Mutations in a nanobody designed against an AlpA family protein

The target was an AlpA family phage regulatory protein from Sphingomonadales: MTDQSTDRGVRRRFYTREHLHRLGVTQSPSTLLRLEAGGRWPKRVRIGDHSVAWLKDEVDAHLDKLAAEREAIR

The starting binder was a nanobody (VHH): EVQLVESGGGLVQPGRSLTLSCAASGFSIEYYYMGWYRQAPGKQRELVAAIGFASTNYADSVKGRFTISRDNAKNSIYLQMNSLRPEDTALYYCAARHVLRPGETYWGQGTQVTVSS

A model of the two together, with the target as the first chain:
Amino acid sequence: MTDQSTDRGVRRRFYTREHLHRLGVTQSPSTLLRLEAGGRWPKRVRIGDHSVAWLKDEVDAHLDKLAAEREAIR
Amino acid sequence: EVQLVESGGGLVQPGRSLTLSCAASGFSIEYYYMGWYRQAPGKQRELVAAIGFASTNYADSVKGRFTISRDNAKNSIYLQMNSLRPEDTALYYCAARHVLRPGETYWGQGTQVTVSS
């Protein structure tokens, strides 16, 4: 396992669709694409011919923004 | 079974430091917004510090003195409290809130911090 590469911020650069699901982002890939096009979700990146992912830093910042909006509404 | 367990509280003199710890079990804090709250006798519970995925937020009364941190590998958060004052005396609670799922807030039992001469 990659003990020396974890927790330094170097290794996990991406969230997969499964990671997004665990974060509570359960929209379909096509729904996410539409949100990305409208600037309402961070744009995916291609990591292979049929594989996509999202940059962790962008998703993290987006989620923190959503959390701040929930806090303000309350 | 979800639990948050705080530790590190105690009686200290003004100007000293304490580190609070909160260990989570039953869920991964990696997917949660985490925070420290406190409640003094006769007062309402107030946010002290919160840590998200890329940012932190502090109550004005503790900025520059308290630091929240997160260690996902240990499934824990911490509160470093420096330059403690008597008005920091309170029961300190750890809380976990899922960013997107409403109604998923977990609370610990609290750890007492008393700052007195």

The site comprised a helix and loop spanning target His19 to Gln27, the loop residue Trp41, and a helical stretch from Asp60 to Glu71, a surface that mixed nonpolar and charged side chains. Numbering is sequential along each chain and follows no antibody scheme. All structures and effects on binding are a prediction model's estimates, presumably reasonable but never measured. Each design was made from the current lead and compared with it, beginning with the starting nanobody, which the model could not place reliably on the target.

R97F, in CDR3, was predicted to leave binding about the same. The aromatic ring that replaced the positive charge found no consistent partner on the target.

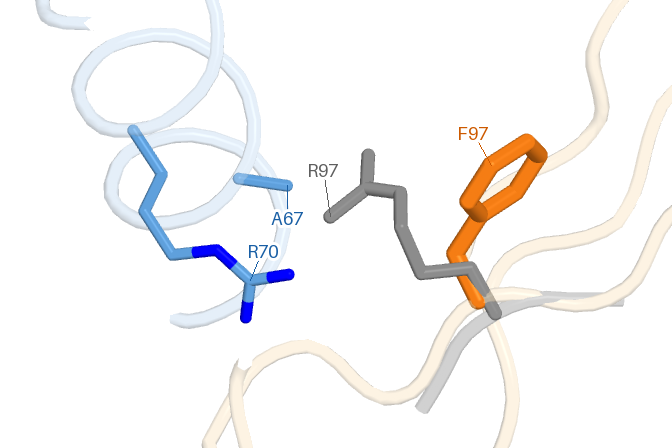
R97F is shown with target Ala67 and Arg70, with the old side chain in gray, the new one in orange and target residues in blue. Here and below, any dashes link polar atoms that lie close in one sampled model; the text follows the consensus of the predictions, so the two can differ.

F53N, in CDR2, made no real difference to expected affinity. Binder Asn53 lay against target Asp60 and formed a backbone hydrogen bond to Asp64, but these contacts brought no evident advantage.

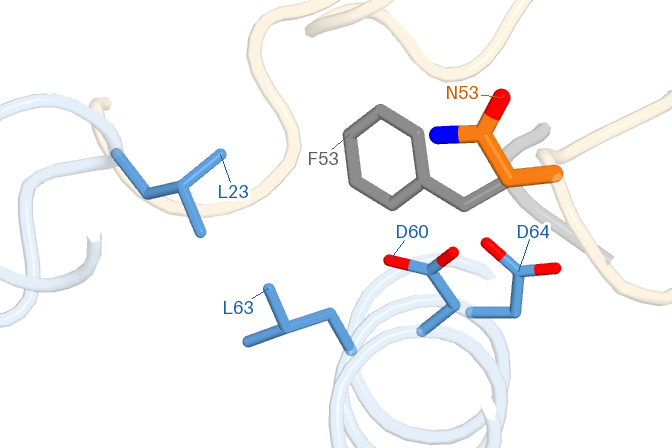
F53N is shown with target Leu23, Asp60, Leu63 and Asp64.

With L100M in CDR3, the nanobody was about as likely to bind as before, by the model. The flexible, nonpolar methionine rested on target Leu23 and Gly24, which apparently was not enough to matter.

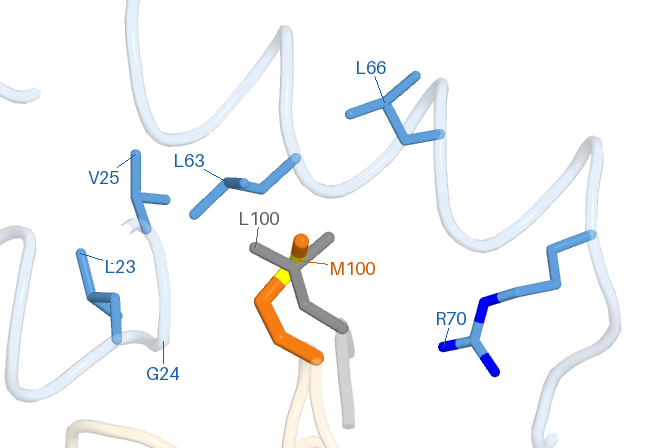
L100M is shown with target Leu23, Gly24, Val25 and Leu66.

The CDR3 pair H98A and L100Q also left predicted binding essentially unchanged. Binder Ala98 made no lasting contact, while Gln100 lay against Gly24 and Val25 in the target loop.

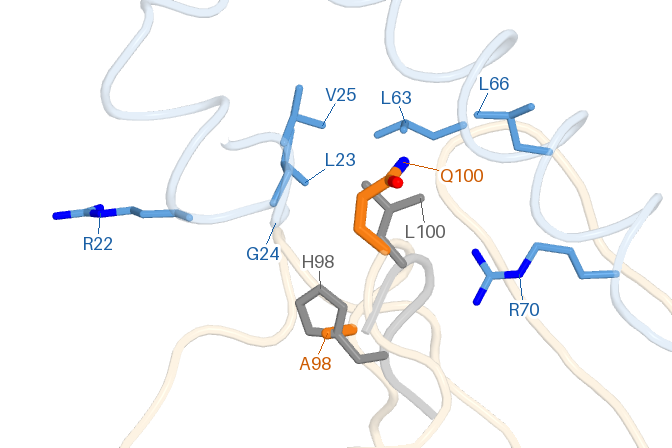
H98A and L100Q are shown with target Arg22, Leu23, Gly24 and Val25.

Y31D, A54S and V99I, one mutation in each CDR, were together predicted to impair binding. Neither this design nor its parent had a dependable position on the target, so contacts could not explain the loss. The starting nanobody remained the current lead.

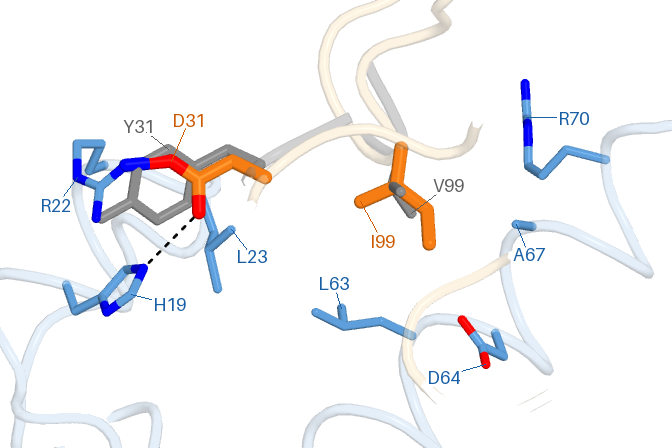
Y31D and V99I are shown with target His19, Arg22, Ala67 and Arg70.

R97Q, H98R and L100F, all in CDR3, were predicted to improve binding, and this design became the current lead. The nanobody now adopted a defined position. Its Arg98 hydrogen-bonded to the backbone of target Arg22 and lay across Leu23 and Gly24, while its Phe100 nestled against target Gly24, Val25, Leu63 and Leu66. Binder Gln97 only grazed target Ala72. The long arginine plausibly reached an exposed backbone carbonyl while the phenyl ring bridged nonpolar parts of the loop and helix, although no one mutation could be given the credit.

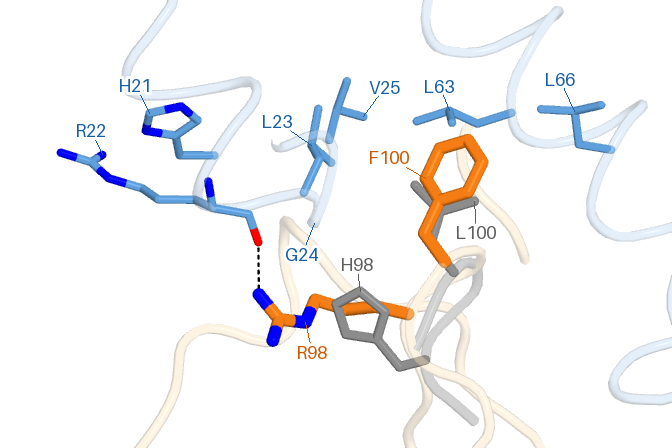
H98R and L100F are shown with target Arg22, Gly24, Val25, Leu63 and Leu66.

S55H, in CDR2, was expected to have little effect on affinity and was not kept. Binder Ser55 had made both a backbone and a side-chain hydrogen bond to target Asp64, and histidine retained only the first. New contacts, from binder Ala54 to target Asp60 and from binder Arg101 to target Gly24, may have offset the loss.

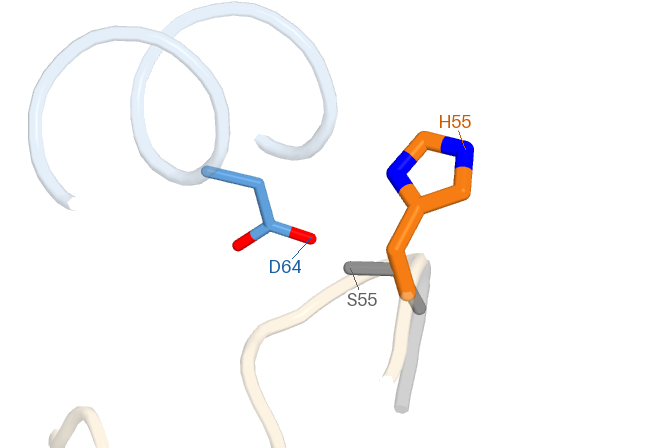
S55H is shown with target Asp64.

The design carrying Y33M in CDR1 and A54F in CDR2 was predicted to bind worse. In the current lead, Tyr33 rested on target Ala67 and Ile73, and binder Ala54 made a backbone hydrogen bond to target Asp64. The mutant could not be placed with confidence. Either losing the tyrosine ring or crowding CDR2 with a phenylalanine might have been responsible.

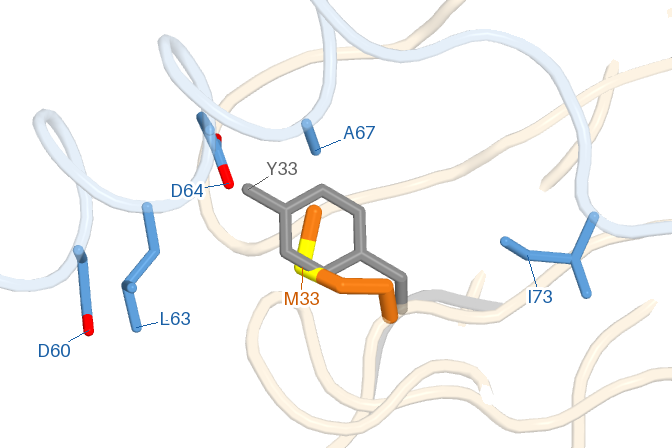
Y33M is shown with target Asp64, Ala67 and Ile73.

F53Y with F100T was roughly neutral for predicted binding, and the current lead stood. Binder Tyr53 preserved the phenylalanine's contacts with target Leu23, Asp60, Leu63 and Asp64, including the backbone hydrogen bond, suggesting that either ring fitted there. Binder Thr100 exchanged broad nonpolar packing for a hydrogen bond to the backbone of target Gly24. Elsewhere, binder Ala54 gained contact with target Asp60, and binder Arg98 lost contact with target Gly24. Phenylalanine at position 100 thus appeared replaceable, at least in this pairing.

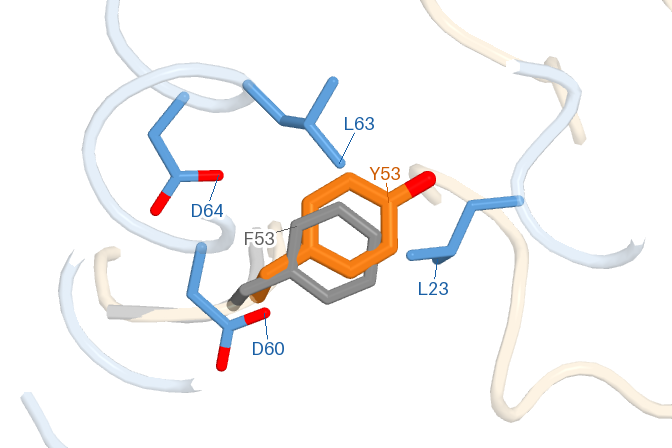
F53Y is shown with target Leu23, Asp60, Leu63 and Asp64.

Y31L, G52Y and V99I made the nanobody far less likely to bind, by the model, and left it without a settled position. Binder Tyr31 had covered target His19, Arg22 and Leu23 and hydrogen-bonded to Arg22, which a leucine side chain cannot do. Binder Gly52, in CDR2, had skimmed target Asp64, and binder Val99 had rested on target Leu66 and Ala67. Lost tyrosine contacts and added bulk at position 52 were both plausible causes.

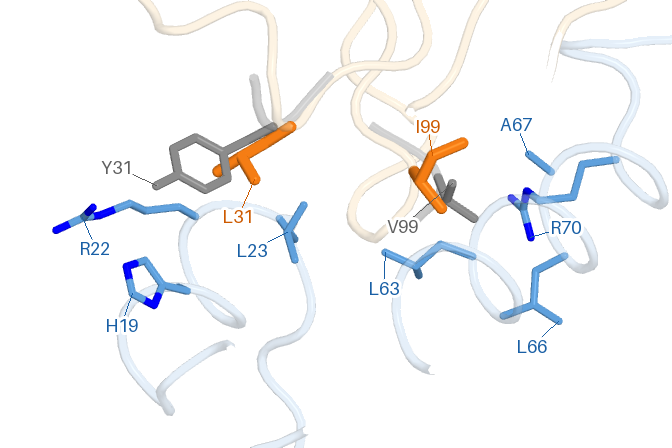
Y31L and V99I are overlaid on the earlier design's pose, with target His19, Arg22, Leu66 and Ala67.

N57Y in CDR2 with V99I in CDR3 was expected to enhance affinity, and both mutations were carried forward. Binder Ile99 kept the valine's contacts with target Leu66 and Ala67 and added packing and a backbone hydrogen bond to Arg70. Binder Asn57 had only brushed target Arg74, and the tyrosine replacing it had no persistent partner. The contacts pointed to isoleucine's extra carbon as the useful change, though it was not tested alone. Its presence in two earlier unfavorable designs showed how hard it is to judge a mutation made in a group.

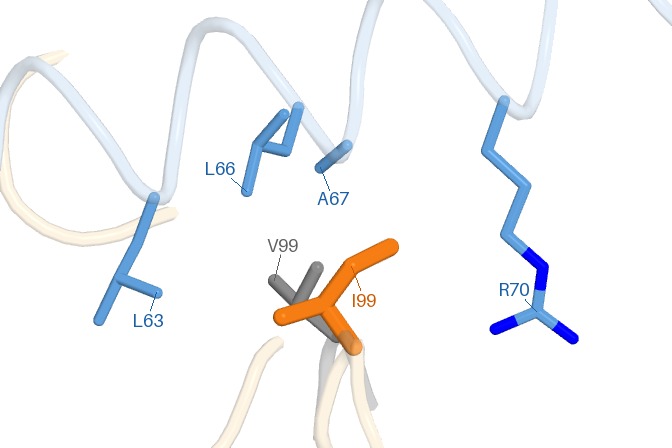
V99I is shown with target Leu63, Leu66, Ala67 and Arg70.

Y31M, S55D and P102Y, spread over the three CDRs, were predicted to diminish binding sharply. No reliable arrangement remained, whereas in the current lead Tyr31 had hydrogen-bonded to target Arg22, Ser55 had bonded to target Asp64, and Pro102 had leaned on target Arg70. An aspartate at position 55 may have repelled target Asp64, but the other two mutations could have contributed as well.

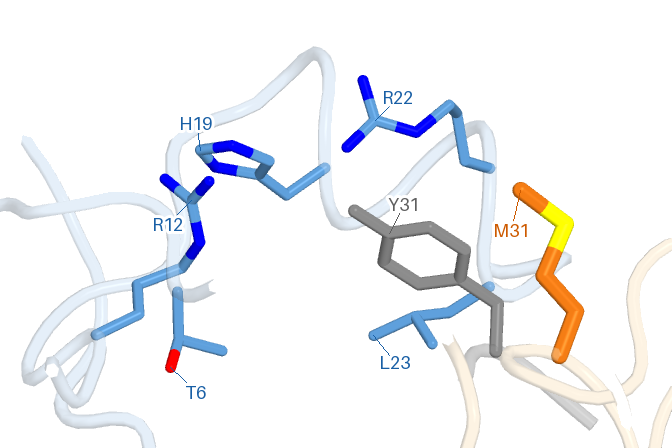
Y31M is shown with target His19, Arg22 and Leu23.

F53D with Q97E was expected to reduce affinity greatly, and the model no longer found a convincing complex. Binder Phe53 had lain against target Leu23, Asp60, Leu63 and Asp64, whereas binder Gln97 had scarcely reached target Arg70. The likelier cause was therefore Asp53, which would remove a ring from two leucines and put a negative charge beside two acids.

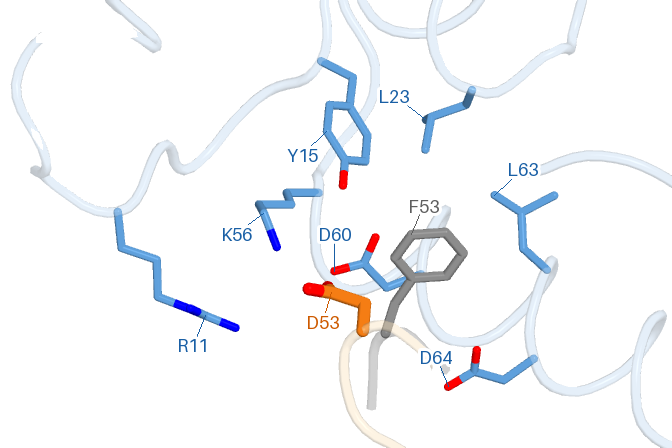
F53D is overlaid on the earlier design's pose, with target Leu23, Asp60, Leu63 and Asp64.

Y33R, in CDR1, was predicted to boost binding and was adopted into the current lead. By this stage binder Tyr33 had packed against target Leu63, Asp64 and Ala67, with hydrogen bonds to the first two. Arginine kept the Ala67 contact and formed salt bridges with target Asp64 and Glu71, two turns apart on the helix. Binder Leu47, in the framework, also met target Glu71, and binder Arg101 met target Gly24, while a salt bridge from binder Glu30 to target Arg12 disappeared. The gain belonged to this single mutation, probably because a long, positive side chain complemented both acids.

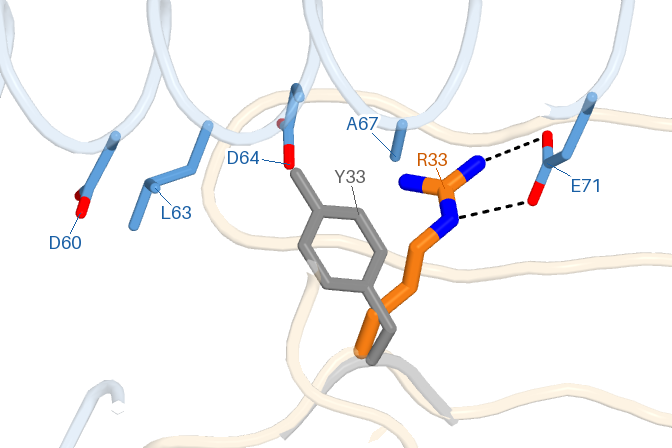
Y33R is shown with target Asp64, Ala67 and Glu71.

With R98L and F100L, the nanobody was predicted to bind worse. Binder Leu98 still touched target Leu23 but lost Gly24 and the hydrogen bond to the Arg22 backbone. Binder Leu100 reached only target Leu63, where phenylalanine had contacted Val25, Trp41 and Leu66. Binder Ile99 traded packing on target Leu66 and Arg70 for Leu63 and a backbone hydrogen bond to Arg70, and binder Arg33 lost its bridge to target Asp64. Since threonine had been tolerated at position 100 in an earlier background, losing Arg98 may have mattered more.

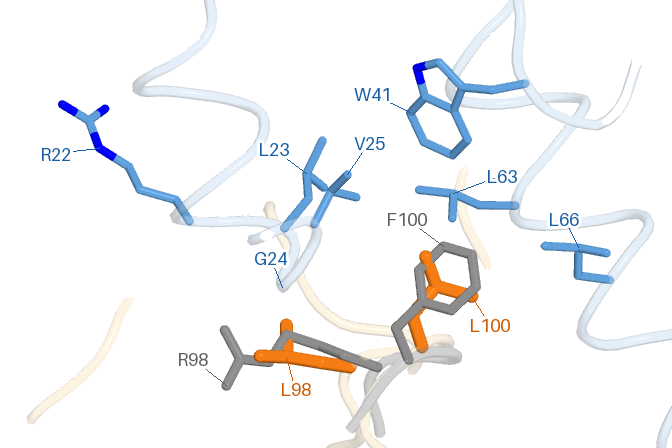
R98L and F100L are shown with target Arg22, Leu23, Val25, Trp41 and Leu63.

G52Y alone was predicted to impair binding severely. The binder's glycine had made only glancing contact with target Asp64, yet with tyrosine the nanobody could not be positioned reliably. There was probably no room for a large ring beside the CDR2 backbone that held this aspartate. This mutation might also have accounted for the earlier loss with Y31L and V99I.

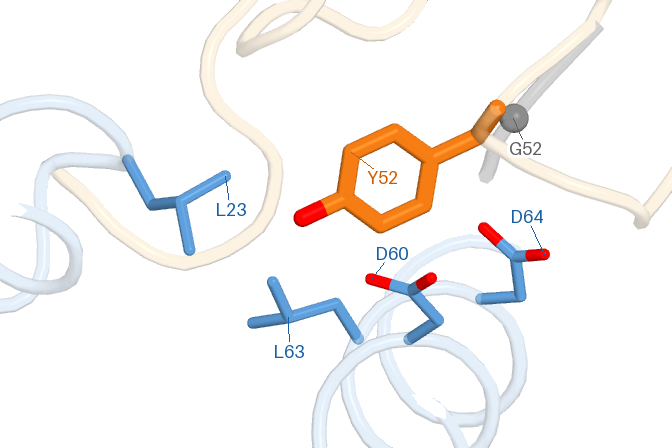
G52Y is overlaid on the earlier design's pose, with target Leu23, Asp60, Leu63 and Asp64.

I99F and P102Q, both in CDR3, left the design less likely to bind, by the model, and were not kept. Binder Phe99 touched only target Ala67, losing the isoleucine's contacts with Leu66 and Arg70, and binder Gln102 lacked even the proline's faint contact with target Arg70. A flat ring seemed to suit this helix face less well than a branched aliphatic chain, although removing the proline may also have loosened the loop.

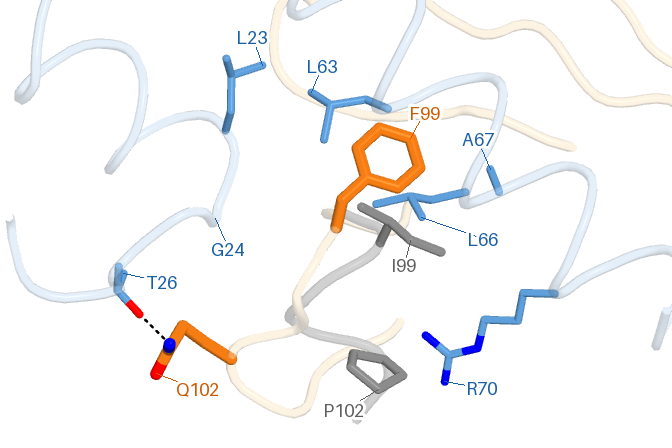
I99F and P102Q are shown with target Leu66, Ala67 and Arg70.

The best design overall carried Y33R, N57Y, R97Q, H98R, V99I and L100F. It was predicted to bind far better than the starting nanobody, with a confidently modelled interface.

Its sequence was: EVQLVESGGGLVQPGRSLTLSCAASGFSIEYYRMGWYRQAPGKQRELVAAIGFASTYYADSVKGRFTISRDNAKNSIYLQMNSLRPEDTALYYCAAQRIFRPGETYWGQGTQVTVSS

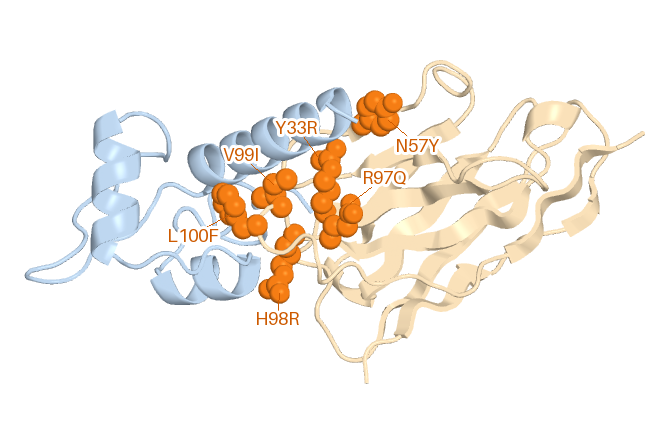
The final complex is shown with the target in pale blue, the binder in pale orange and the side chains that differ from the start as orange spheres.

Taken together, the predictions favored a binder that engaged the target's acidic helix while covering the nonpolar surface beside it. Target Asp64 was the polar focus, held by the backbone of binder residues 53 to 55, the Ser55 hydroxyl and a positive Arg33 that also reached target Glu71. For packing, they favored an aromatic ring at binder position 53 against target Leu23 and Leu63, and a branched aliphatic residue at 99 against target Leu66, Ala67 and Arg70. Around target Arg22 and the following loop, the preferred binder residues were Tyr31 and Arg98, which both packed and hydrogen-bonded, and Phe100, although threonine was tolerated there once. The clearest change to avoid was bulk at binder position 52. Designs with acids at 53 or 55, leucines at 98 and 100, a ring at 99 or a replacement for Tyr31 were also disfavored, though these changes were only tested alongside others.